A nanobody against an archaeal thioredoxin-like protein

The starting design was a nanobody of 113 residues that sat with all three CDR loops against a mostly helical patch of its target, a thioredoxin-like fold domain-containing protein from a Candidatus Verstraetearchaeota archaeon. None of these binders was made or tested, and structures and binding effects alike were predictions.

Target sequence: MSGNVKKVLIEVLGYPEDYACLTAYMWINEIKELLESDFNVEVETRFKDIREFKELSEAPAILVNGHVVMKGLPSEAGYYYEVIYGFLKKSLSTS

Starting nanobody, numbered sequentially along the chain: QVQLQESGGGLVQPGGSLRLSCAASGTLARIDIIGWYRQAPGKERELVASINRNRITLYAESVEGRFTISRDNVKNTLYLQMNSLKPEDTAMYYCRDFQRGSWGQGTQVTVSS

At the centre, the binder's Ile33 in CDR1 lay against target Tyr19, Leu22, Thr23 and Met26. CDR2 covered target Tyr25, Met26, Asn29 and Glu30 and reached Phe47 on a strand. CDR3 met target Tyr19 and Leu22, while its Arg96 hydrogen-bonded to the backbone of target Glu17. This design was the first reference, meaning the best design so far, from which each variant was made and against which it was judged.

The first variant combined D32T, I56L and T57Y. Binder Ile56 had rested on target Met26, Asn29 and Glu30, while Asp32 had grazed target Tyr19, and Thr57 target Tyr25 and Met26. The changes were expected to hurt binding greatly. No reliable pose emerged, so contacts could not explain why.

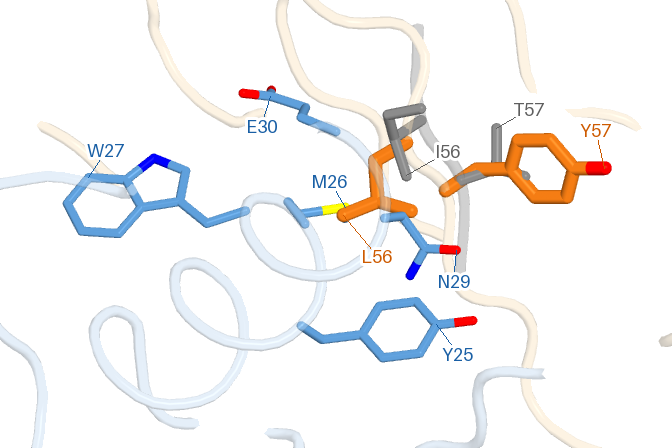
I56L and T57Y laid onto the reference pose near target Met26, Asn29 and Glu30, with old side chains gray, new ones orange and target residues blue. In every panel, a dashed line is a polar contact in that particular model; only those that persist from model to model count as bonds in the text.

Next came S50H and N52T in CDR2. Binder Ser50 had brushed target Leu22 and Met26, and Asn52 had touched target Met26 and hydrogen-bonded to Glu30. This pair was expected to hurt badly. The binder could not be placed confidently, perhaps because histidine needed more room than serine.

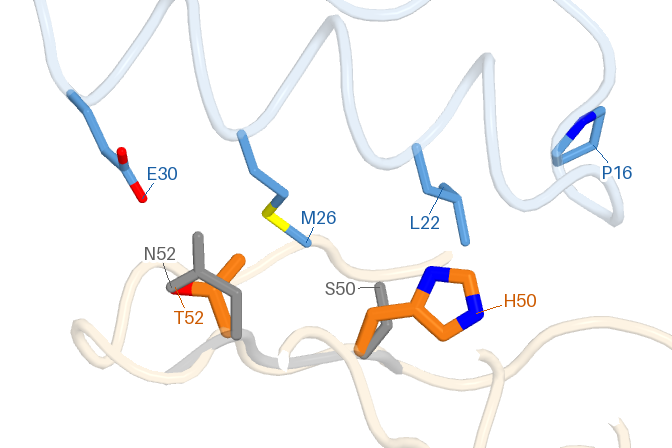
N52T and S50H overlaid on the reference pose, with target Leu22, Met26 and Glu30.

S50L, I56V and Q99M altered the same serine, the isoleucine over target Met26, and a CDR3 glutamine that had leaned on target Tyr19. The prediction was that they would hurt severely. With no dependable pose, the cause remained open.

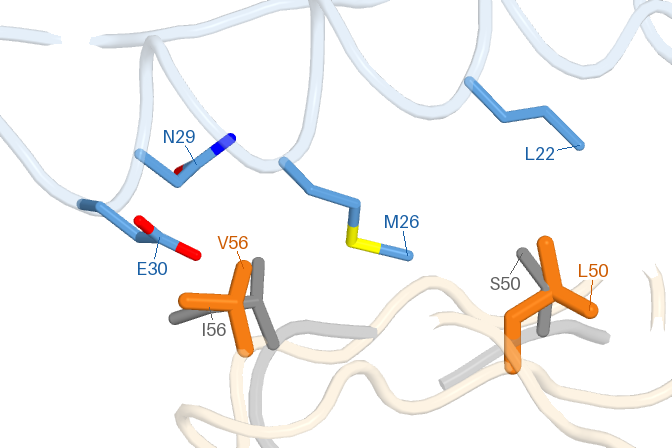
I56V and S50L beside target Leu22, Met26, Asn29 and Glu30.

N52S and F98I replaced the binder's asparagine at target Met26 and Glu30 and its phenylalanine on target Leu22. Together they were expected to help greatly, and the variant became the reference. Binder Ser52 kept the contact with target Met26 but lost the hydrogen bond, while Ile98 reached target Tyr19 as well as Leu22. Smaller side chains may have settled more easily against the helix, though neither change was tried alone.

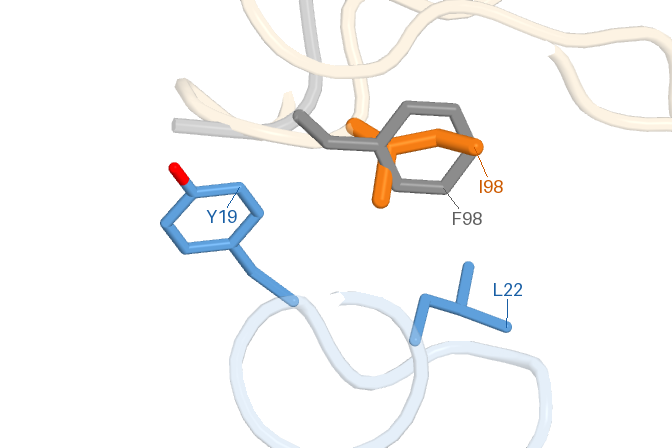
F98I with target Tyr19 and Leu22.

I33V and S52L then shortened the binder's central isoleucine on the helix and enlarged its new serine on target Met26. They were expected to hurt a great deal. No trustworthy complex was modelled, leaving lost packing and crowding as guesses.

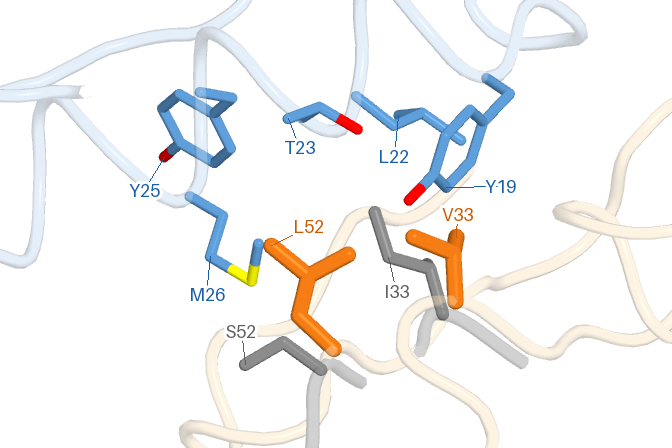
I33V and S52L among target Tyr19, Leu22, Thr23 and Met26.

I33H and L58Y put polar rings in place of that central isoleucine and the binder's Leu58, which had lain on target Tyr25 and Phe47. These too were expected to hurt badly. The pose was uncertain, possibly because both sites suited aliphatic side chains.

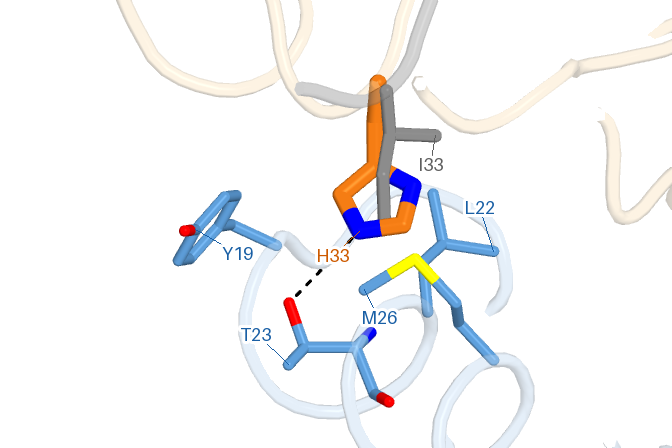
I33H facing target Tyr19, Leu22, Thr23 and Met26.

I33V, S50G and I56T trimmed the binder's two isoleucines on the helix and its serine near target Leu22 and Met26. The trimming was expected to hurt greatly. Binder Val33 held target Tyr19 and Met26 but lost Leu22 and Thr23, and Gly50 only skimmed target Met26. Binder Thr56 kept target Met26, lost Asn29 and hydrogen-bonded to Glu30, while framework Leu47 gained contact with target Leu22. The gains apparently could not repay the lost packing.

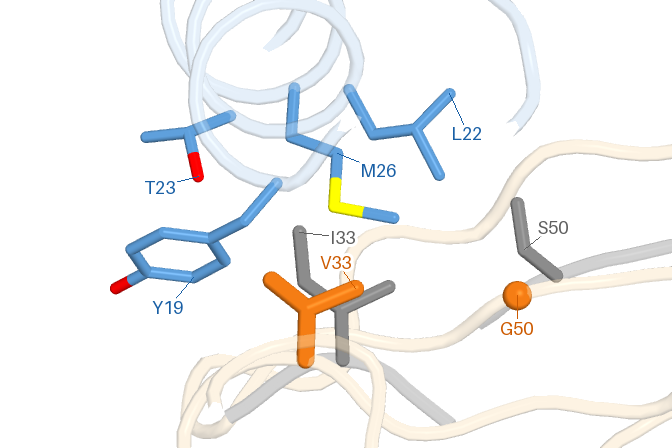
I33V and S50G against target Tyr19, Leu22, Thr23 and Met26.

S52N, I98H and Q99E changed the binder's serine on target Met26, its isoleucine on target Tyr19 and Leu22, and its glutamine on that tyrosine. The set was expected to hurt. Binder Asn52 regained its hydrogen bond to target Glu30, His98 touched only target Leu22, and Glu99 stayed on target Tyr19. Restoring the bond seemed insufficient, perhaps because water served the target's glutamate about as well.

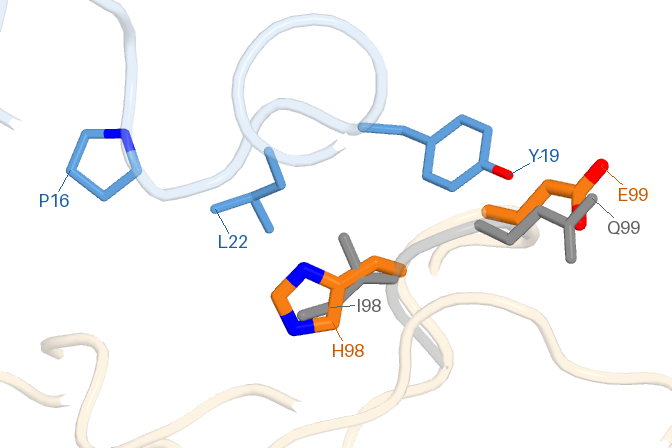
I98H and Q99E near target Pro16, Tyr19 and Leu22.

With I56V and Q99V, valines replaced the binder's isoleucine on target Met26, Asn29 and Glu30 and its glutamine on target Tyr19. This was expected to hurt severely. No firm pose was found, although shorter side chains might have failed to reach their partners.

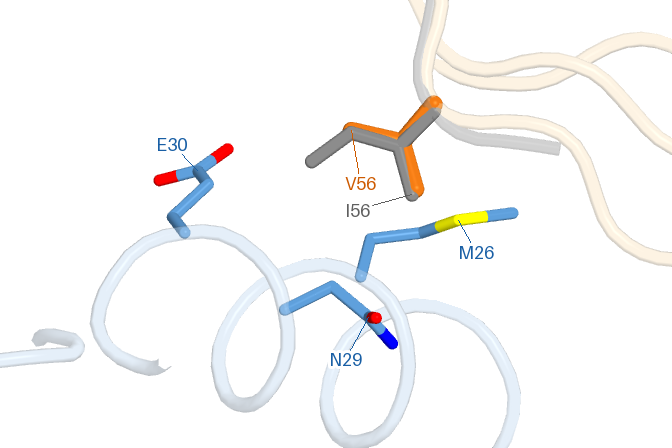
I56V superimposed on the reference pose, with target Met26, Asn29 and Glu30.

Another variant carried R30N, I98N and Q99E. Binder Arg30 had made no lasting contact, Ile98 had touched target Tyr19 and Leu22, and Gln99 had touched that same tyrosine. These changes were expected to help, and they joined Ser52 in the new reference. Binder Asn30 also lacked a steady partner, Asn98 rested on target Leu22, and Glu99 on target Tyr19. The contacts at these positions did not explain the gain, and no single change could take the credit.

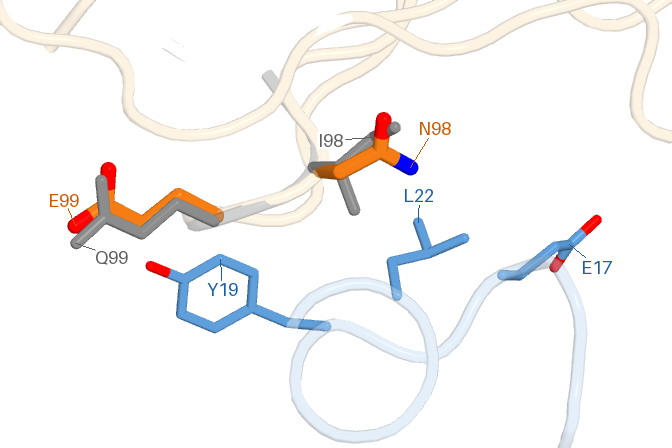
I98N and Q99E alongside target Glu17, Tyr19 and Leu22.

T57Q and E99P followed, where the binder's threonine had grazed target Tyr25 and its glutamate had met target Tyr19. They were expected to hurt greatly. The model gave no reliable placement, and proline may have distorted CDR3 by restricting its backbone.

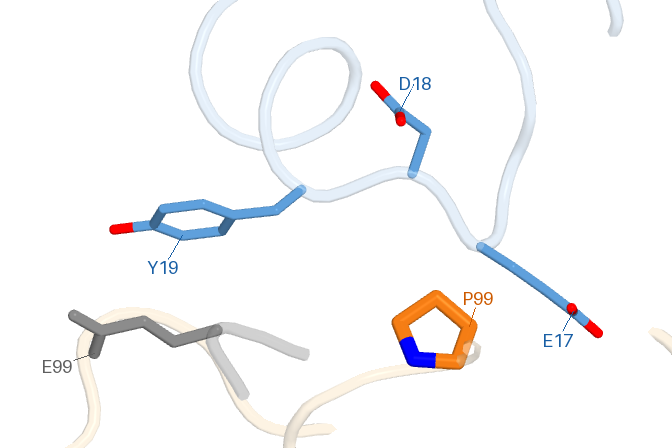
E99P laid onto the reference pose by target Glu17, Asp18 and Tyr19.

D32T and S52D changed binder Asp32, which in this reference lay against target Tyr19 and hydrogen-bonded to it, and Ser52 on target Met26. The pair was expected to hurt badly. Binder Thr32 scarcely reached the tyrosine, and Asp52 kept its methionine contact but sat close to target Glu30. The lost bond and repulsion between carboxylates were both plausible causes.

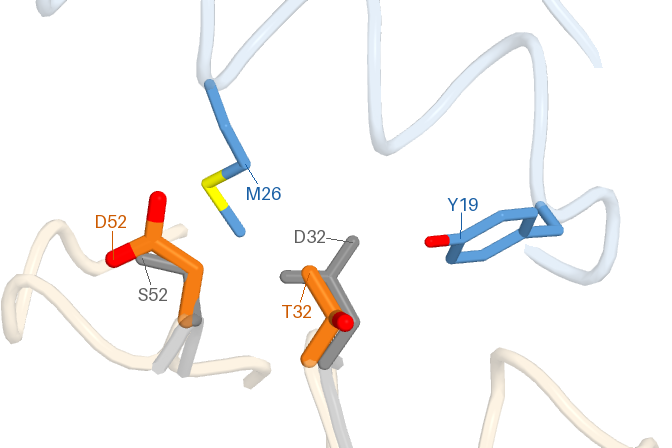
D32T and S52D with target Tyr19 and Met26.

I33V, S52R and E99Y altered the binder's central isoleucine and its residues on target Met26 and Tyr19. In combination they were expected to hurt severely. No convincing pose appeared, so nothing showed that the arginine could pair with target Glu30.

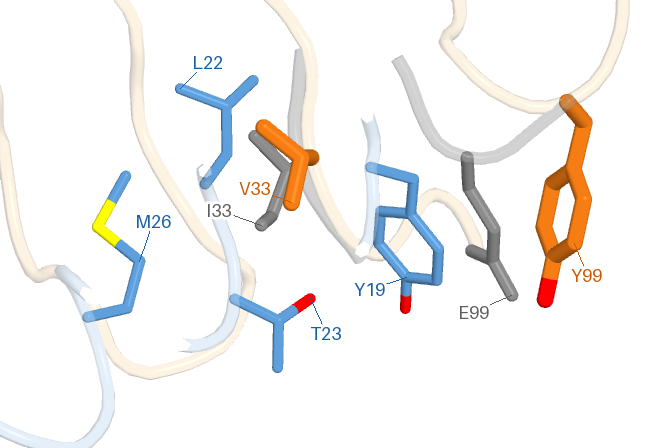
I33V and E99Y overlaid on the reference pose, with target Tyr19, Leu22, Thr23 and Met26.

S52A and N98L made the binder's side chains on target Met26 and Leu22 nonpolar. Doing so was expected to hurt greatly. Both new residues kept those partners, but the binder shifted on the target. The polar originals may have helped position the loops, though the retained contacts offered no explanation.

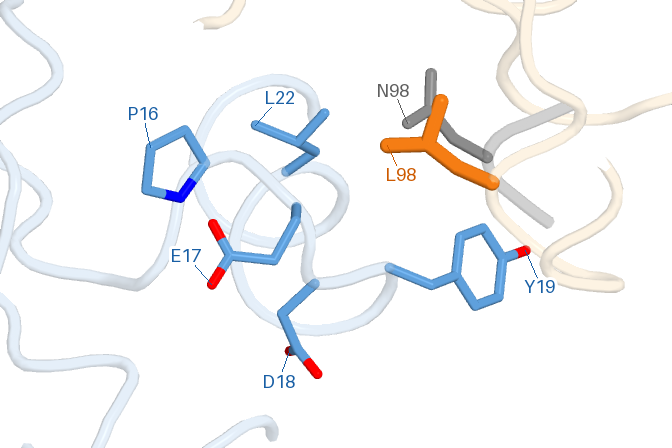
N98L near target Pro16, Glu17, Tyr19 and Leu22.

N54Y was then paired with N98L. Binder Asn54 had hydrogen-bonded to target Glu30, and Asn98 had touched target Leu22. The expectation was that this would hurt badly. The pose was unresolved, and although suspicion fell on the recurring leucine, it was never tried alone.

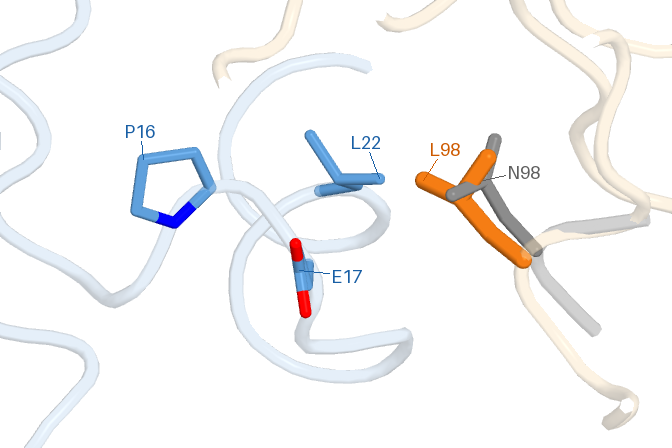
N98L set onto the reference pose beside target Pro16, Glu17 and Leu22.

S50I, I51P and L58D all fell in CDR2. Binder Ser50 and Ile51 had lightly touched the helix around target Met26, while Leu58 had covered target Tyr25 and Phe47. The changes were expected to hurt a great deal. No dependable complex emerged; a charge against aromatic rings, added bulk or a strained backbone could each have contributed.

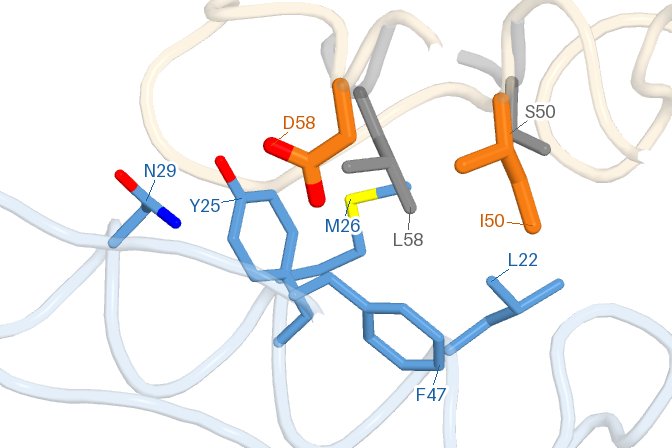
L58D and S50I superimposed on the reference pose, with target Leu22, Tyr25, Met26 and Phe47.

S52H, N54D and N98T replaced the binder's partners for target Met26, Glu30 and Leu22, respectively. They were expected to hurt severely. Placement was uncertain, but the aspartate would have put a negative charge where a hydrogen-bond donor had faced target Glu30.

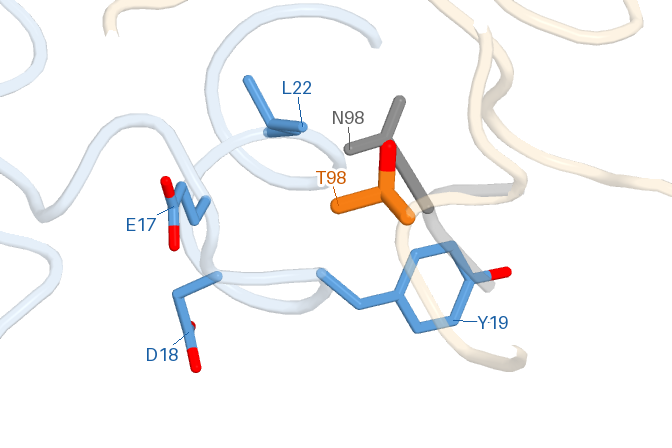
N98T laid onto the reference pose near target Glu17, Tyr19 and Leu22.

I33F, T57I and R96P changed the binder's central isoleucine, its threonine near target Tyr25, and its arginine bonded to the backbone of target Glu17. This variant was expected to hurt greatly. It had no reliable pose, perhaps because the ring crowded the helix or because proline could not donate the hydrogen bond.

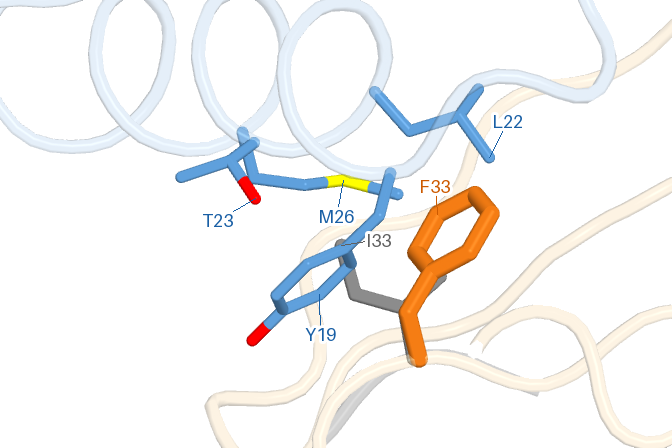
I33F overlaid on the reference pose against target Tyr19, Leu22, Thr23 and Met26.

The best design overall carried R30N, N52S, F98N and Q99E, which together were expected to help greatly relative to the start. Its interface was modelled with confidence and included the framework: binder Tyr37 hydrogen-bonded to the backbone of target Pro16 and lay against Glu17, while binder Leu47 rested on that proline.

Final sequence: QVQLQESGGGLVQPGGSLRLSCAASGTLANIDIIGWYRQAPGKERELVASISRNRITLYAESVEGRFTISRDNVKNTLYLQMNSLKPEDTAMYYCRDNERGSWGQGTQVTVSS

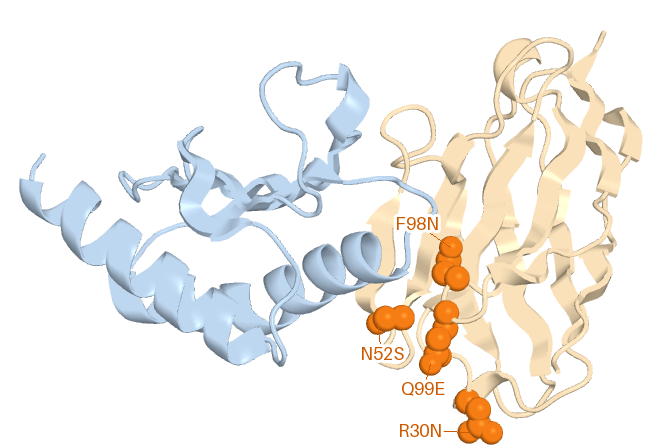
The whole final complex, with the target pale blue, the binder pale orange and side chains that differ from the start as orange spheres.

For this target, the predictions favored an aliphatic core on the binder, with Ile33 and Ile56 on the helix around target Met26 and Leu58 on target Tyr25 and Phe47. Around it they favored hydrogen bonds between binder Asp32 and target Tyr19, binder Asn54 and target Glu30, and binder Tyr37 and Arg96 and the target's loop backbone. They also preferred the binder's small, polar Ser52 and Asn98, even against methionine and leucine, with Glu99 accommodated on target Tyr19. They disfavored resizing the core, adding bulk at binder positions 50 and 52, placing acids near target Glu30, and introducing prolines into the CDRs. Because every variant combined changes, these preferences applied more firmly to the combinations than to any single residue.